Researcher: How does a nanobody grip a surface where charged side chains, which favor water, sit among hydrophobic ones and the backbone groups of strands? That is the problem at this site on hydroxymyristoyl-ACP dehydratase from an unclassified Brevundimonas.

The target sequence is: MKPALSVPLDHPALPGHFPGNPLVPGVMILDLLADDWRELSPDRPLRGIRKAKFQRMLAPGEKLSVEWAEIRDDKVSFRAFVGDEILATGQFALA

The starting nanobody is: QVQLQESGGGLVQAGGSLRLSCAVSGSFVIPRYMGWYRQAPGKQREFVASILYSGSTDYRDSVKGRFTISRDNAKNTVYLQMNSLKPEDTAVYYCNAGTSSYSSSRRSYNYWGQGTQVTVSS

Modeller: The structures here are computed rather than measured, so every effect on binding is a prediction. Numbering is sequential along each chain, with no antibody scheme. At the start, the binder's CDR1 lies along target residues E67 to E70 and reaches a neighboring helix, CDR2 sits by target L40 to P42, and CDR3 meets the strand around target V66.

Researcher: What do S100R and Y109P do in CDR3?

Modeller: S100 only grazes target S65, V66 and E67, while Y109 brushes target E67, F81, G83 and D84. The variant ranks better and becomes the current lead. R100 lies against target S65, E67 and F81, forms a salt bridge with E67 and hydrogen-bonds to the G83 backbone. P109 makes no lasting contact. Arginine's reach and charge offer a likely explanation, though the two mutations are not separated.

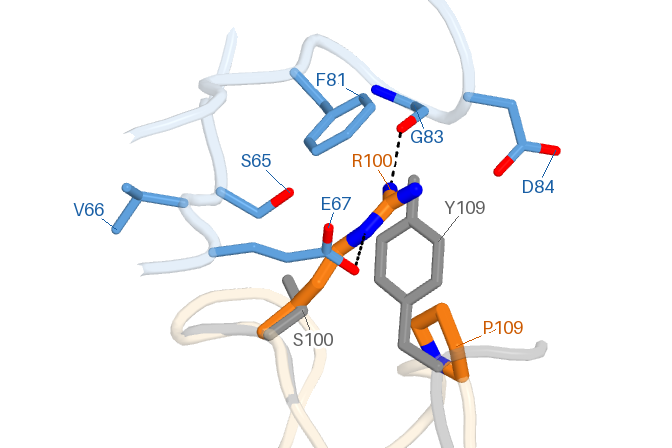
S100R and Y109P near target S65, E67, F81 and G83, with old side chains in gray, new ones in orange and target residues in blue. Throughout, dashed lines are the polar contacts of just the one model drawn; the discussion ignores those that don't recur across predictions.

Researcher: What about T99A with R100K?

Modeller: T99 touches and hydrogen-bonds to target E67, which is also R100's salt-bridge partner. Predicted affinity decreases. A99 hardly reaches the target, and K100 rests on target E67 and F81 without the salt bridge or the G83 bond. Positive charge alone may not suffice, but losing the threonine hydroxyl could also matter.

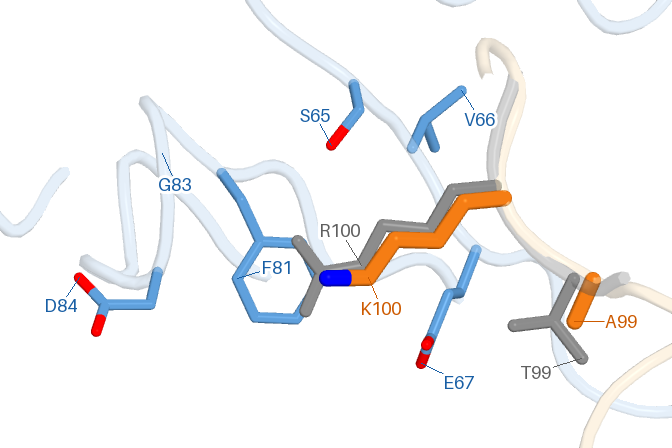
T99A and R100K near target V66, E67, F81 and G83.

Researcher: And R100M with S101P?

Modeller: R100 spans target E67 and G83, while S101 hydrogen-bonds to the target V66 backbone through both its own backbone and its side chain. This variant ranks far worse and has no reliable placement. Methionine cannot form a salt bridge, and proline lacks both a backbone NH and a hydroxyl, so either could be responsible.

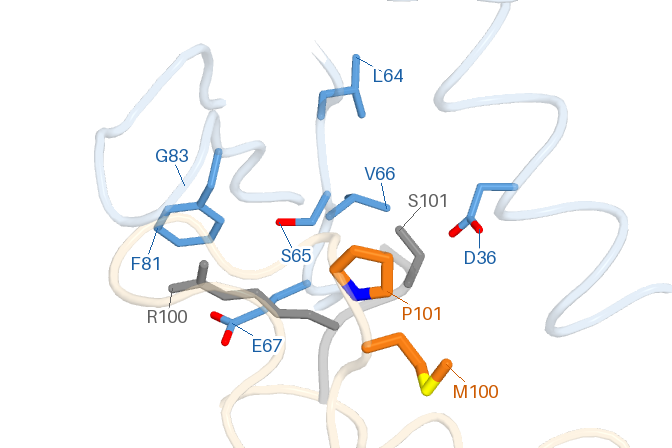
R100M and S101P laid onto the earlier design's pose, near target S65, V66, E67 and F81.

Researcher: How does R100Y fare alone?

Modeller: It replaces the arginine touching target S65, E67, F81 and G83, and predicted affinity decreases sharply. Y100 still contacts target F81 and hydrogen-bonds to E67, but the salt bridge goes. Binder T99 also loses target E67, and binder S101 loses its backbone pairing with target V66. A rigid, neutral ring seems to unsettle this stretch of CDR3.

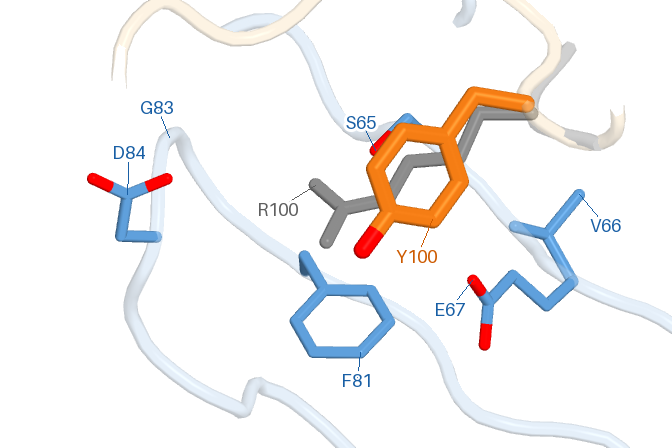
R100Y beside target V66, E67, F81 and G83.

Researcher: What happens with Y53M in CDR2?

Modeller: Y53 rests against target L40 and S41, at the end of the helix. The mutation is predicted to diminish binding greatly, and the pose is too uncertain to assign contacts. Perhaps a flexible chain cannot replace the flat ring.

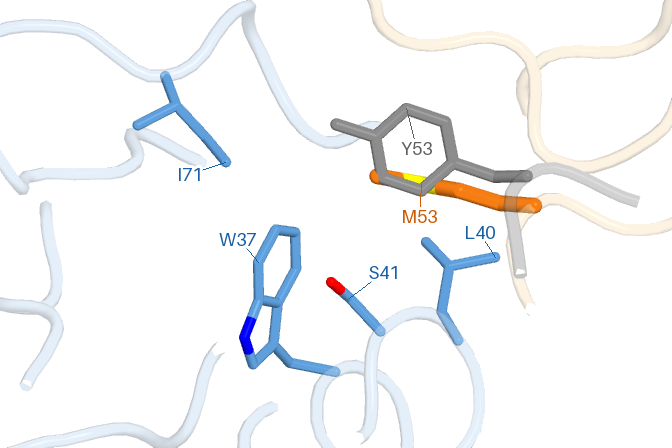
Y53M near target W37, L40, S41 and I71.

Researcher: And I30F in CDR1?

Modeller: I30 nestles against target W37, W68, A69 and E70 and pairs its backbone with that of W68. The variant ranks far worse, with no dependable pose. Both side chains are hydrophobic, so the likely problem is phenylalanine's size and shape.

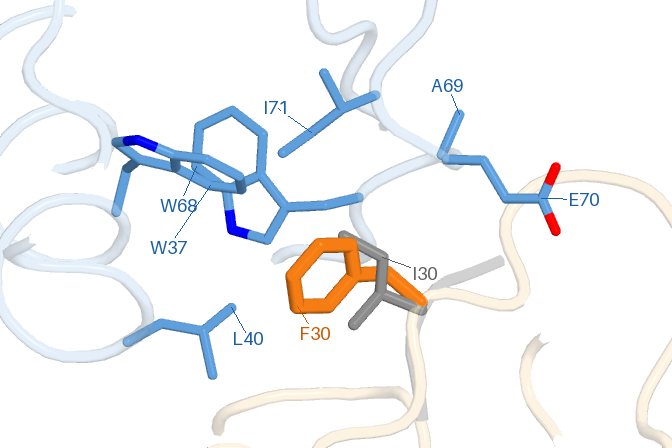
I30F among target W37, W68, A69 and E70.

Researcher: What comes of S27E with S54K?

Modeller: S27 in CDR1 skims target E70, and S54 in CDR2 skims target E39, L40 and P42. Predicted affinity decreases steeply. K54 gains a salt bridge to target E39 and a hydrogen bond to its backbone, while E27 finds no stable partner. CDR1's contacts rearrange, and binder F28 loses its backbone bond to target E70. Repulsion between E27 and that glutamate may contribute. A new salt bridge does not guarantee a better interface.

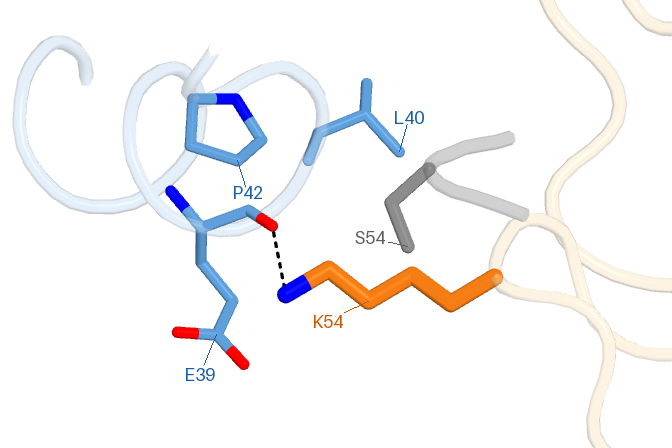
S54K beside target E39, L40 and P42.

Researcher: How about V29A with Y53N?

Modeller: V29 in CDR1 leans on target E67, and Y53 on target L40 and S41. The pair ranks far worse. A29 only brushes target W68, while N53 touches target L40 and bonds to its backbone but misses S41. Binder F28 again loses its bond to target E70. Both side chains shrink, so reduced packing at either is a plausible cause.

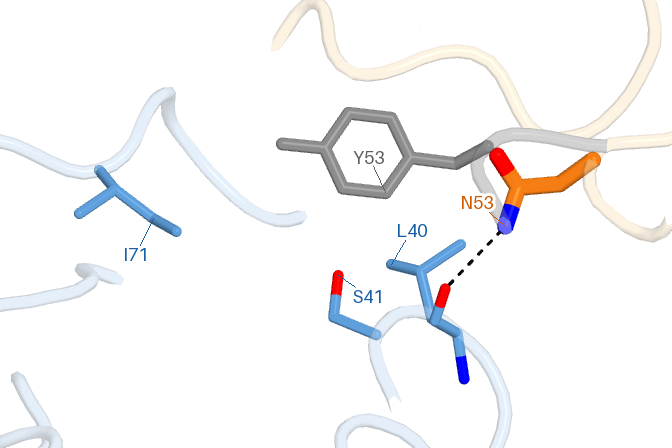
Y53N beside target L40, S41 and I71.

Researcher: What does V29L do?

Modeller: V29's contact is with target E67. Leucine is predicted to boost binding, and it joins the current lead. L29 touches the same glutamate, perhaps covering its aliphatic stem more fully. Binder T99 loses target E67, however, and binder Y102 trades target K63 for K2, so the contacts do not clearly explain the gain.

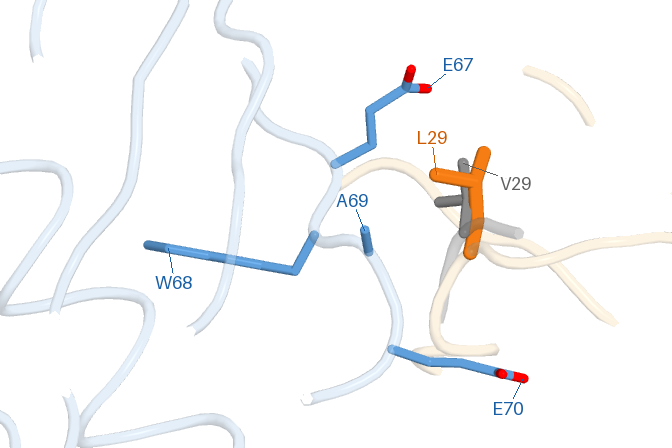
V29L near target E67, W68, A69 and E70.

Researcher: And F28L with S104H?

Modeller: F28 pairs its backbone with target E70, and S104 in CDR3 lightly touches target K63 and G83. The variant ranks about the same, so the current lead stays. L28 keeps the backbone bond, H104 rests on target K63, and binder Y102 loses target K2. Position 28 probably works mainly through its backbone.

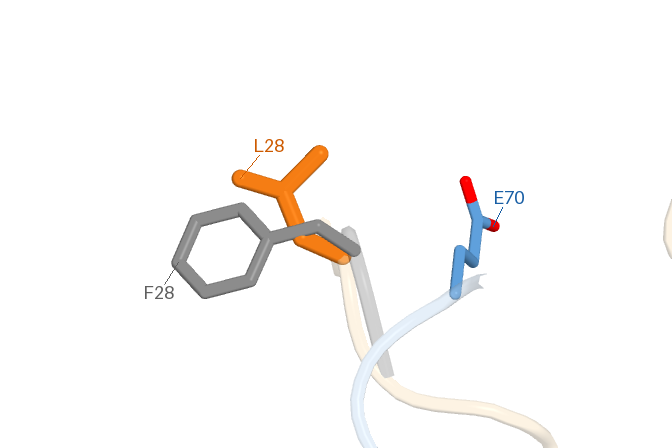
F28L beside target E70.

Researcher: What about S104D with P109T?

Modeller: S104 grazes target K63 and G83, while P109 has no consistent partner. Predicted affinity increases, and both mutations enter the current lead. D104 hydrogen-bonds to the target G83 backbone, T109 just reaches target E67, and binder Y102 loses target K2. The new bond may steady CDR3, though removing proline could also help the loop settle.

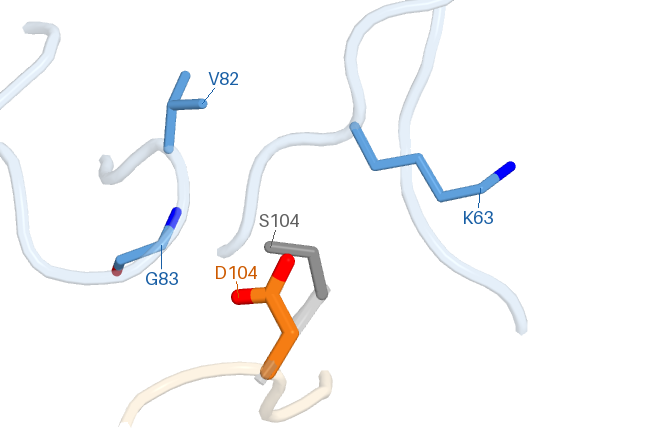
S104D near target K63, V82 and G83.

Researcher: How do R32Y and S105Y fare together?

Modeller: R32 in CDR1 forms a salt bridge with target D36 and touches L40, although it sits near the target's positive K2. S105 in CDR3 hydrogen-bonds to target D84. The variant ranks far worse and cannot be placed with confidence. Bulky rings may disrupt either polar contact, and their effects cannot be told apart.

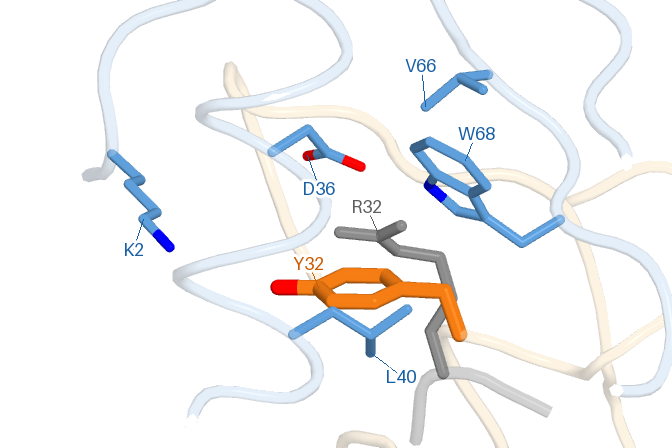
R32Y near target K2, D36 and L40.

Researcher: And L29V with S101V?

Modeller: L29 lies on target E67, and S101 holds the target V66 backbone. The pair is predicted to diminish binding greatly. V29 still touches target E67, and binder T99 regains its bond there, but V101 gives up the V66 bonds and touches target K2. Valine already ranks below leucine at position 29, and losing the strand pairing probably adds to that cost.

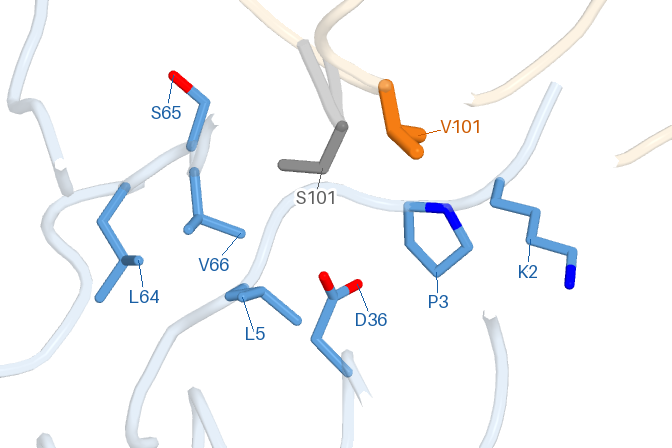
S101V near target K2, S65 and V66.

Researcher: What does R106N do in CDR3?

Modeller: R106 uses its backbone to hydrogen-bond to target D84. Predicted affinity is essentially unchanged, and the mutation is not kept. N106 has no persistent contact, which suggests that this bond contributes little.

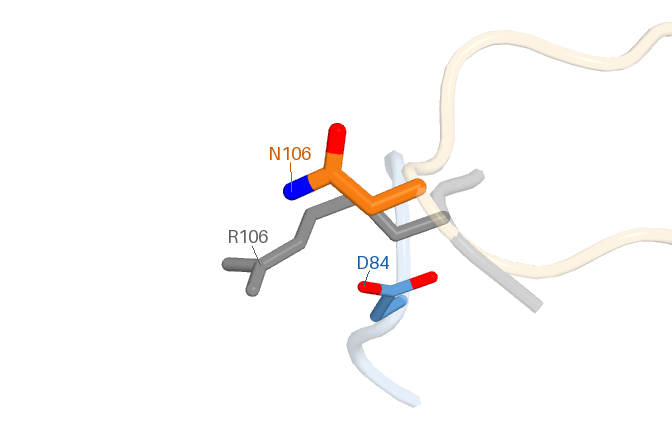
R106N beside target D84.

Researcher: What about Y102S with R106H?

Modeller: Y102 in CDR3 covers target A4, K63 and S65, and R106 has that bond to target D84. The variant ranks roughly level with the current lead, which stays. S102 only skims target A4 and S65, and H106 scarcely meets D84. Even an aromatic residue's packing can apparently be dispensable.

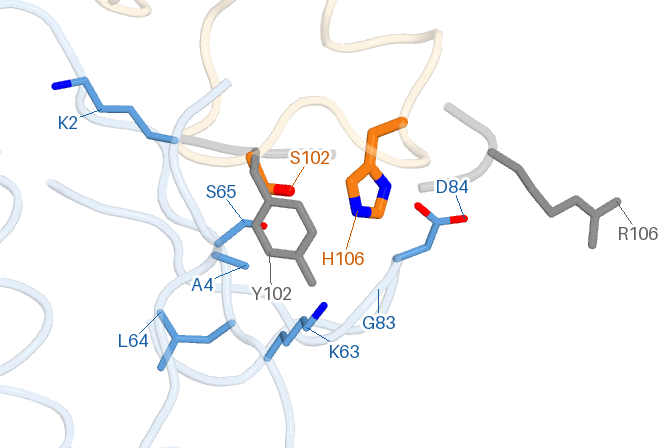
Y102S and R106H near target A4, K63, S65 and D84.

Researcher: And L29V with S105G?

Modeller: L29 contacts target E67, and S105 bonds to target D84. Predicted affinity decreases. V29 stays on target E67 and binder T99 bonds to it again, but G105 loses hold of the target. The return to valine could explain the drop by itself, so the serine's value remains uncertain.

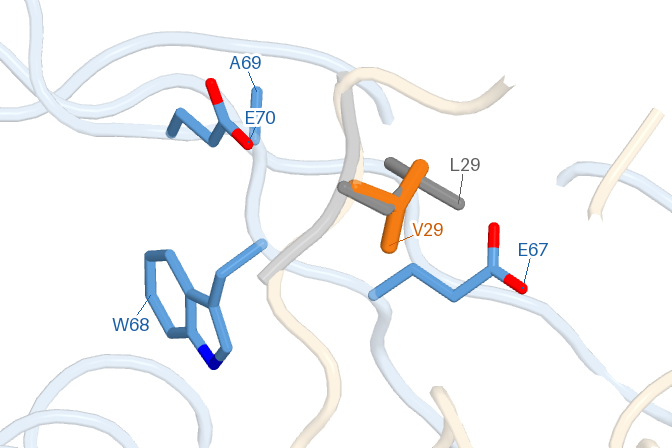
L29V near target E67, W68, A69 and E70.

Researcher: What happens with Y33H in CDR1?

Modeller: Y33 rests on target M1. The ranking is about the same, and the current lead keeps tyrosine. H33 makes no sustained contact, while binder F28 picks up target A69. Chain ends are often mobile, so touching M1 may be worth little.

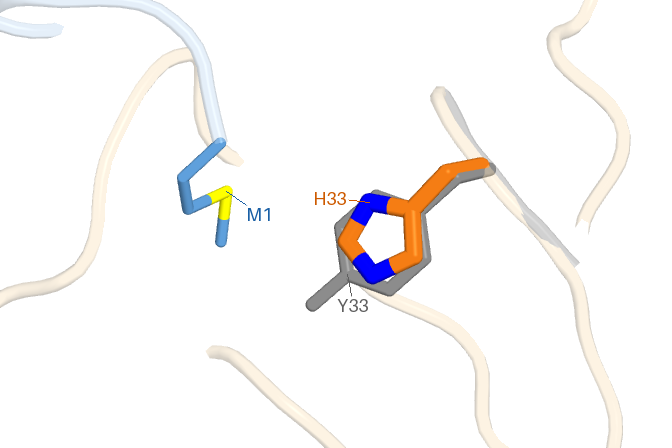
Y33H beside target M1.

Researcher: How does Y53W fare?

Modeller: Y53 lies across target L40 and S41. Tryptophan ranks worse. W53 keeps L40 but loses S41, and binder S54 loses its backbone bond to target L40, although binder S103 gains contact with target M1. The larger ring probably fits the helix end less well, while costing less than methionine does.

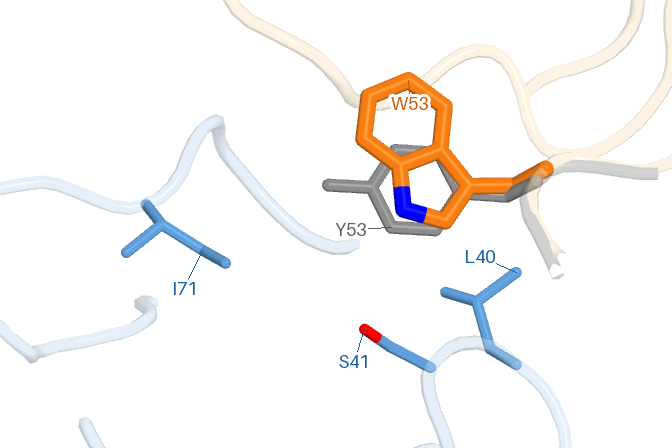
Y53W beside target L40, S41 and I71.

Researcher: Which design is best overall?

Modeller: The one carrying V29L, S100R, S104D and Y109T, with position 109 reached by way of proline. It ranks far better than the start, and confidence in its predicted interface is moderate.

Its sequence is: QVQLQESGGGLVQAGGSLRLSCAVSGSFLIPRYMGWYRQAPGKQREFVASILYSGSTDYRDSVKGRFTISRDNAKNTVYLQMNSLKPEDTAVYYCNAGTRSYSDSRRSTNYWGQGTQVTVSS

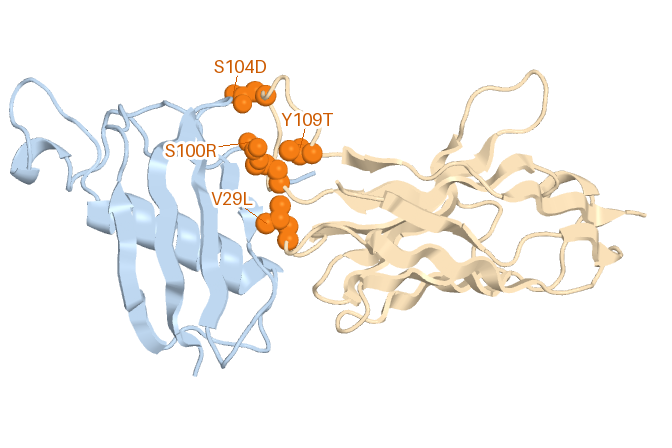
The whole final complex, with the target in pale blue, the binder in pale orange and side chains that differ from the start as orange spheres.

Researcher: So what does this target want from a binder?

Modeller: The predictions favor backbone pairing supported by closely fitted side chains. Binder positions 28, 30 and 101 pair with target E70, W68 and V66, respectively. Around them, the preferred binder residues are leucine at 29 over target E67, isoleucine at 30 against target W37 and W68, and tyrosine at 53 on target L40 and S41. Arginine is favored at 100, where it combines packing, a salt bridge to target E67 and a bond to the target G83 backbone.

With less certainty, because the evidence comes from paired mutations, the predictions favor the binder's serine at 101, arginine at 32 facing target D36, and aspartate at 104 alongside threonine at 109. Binder positions 28, 33, 102 and 106 tolerate the substitutions tried. The predictions argue against aromatic rings at 30 or 100, a shorter side chain at 29, replacing the tyrosine at 53, and gaining a side-chain contact at the expense of backbone pairing with target V66 or E70.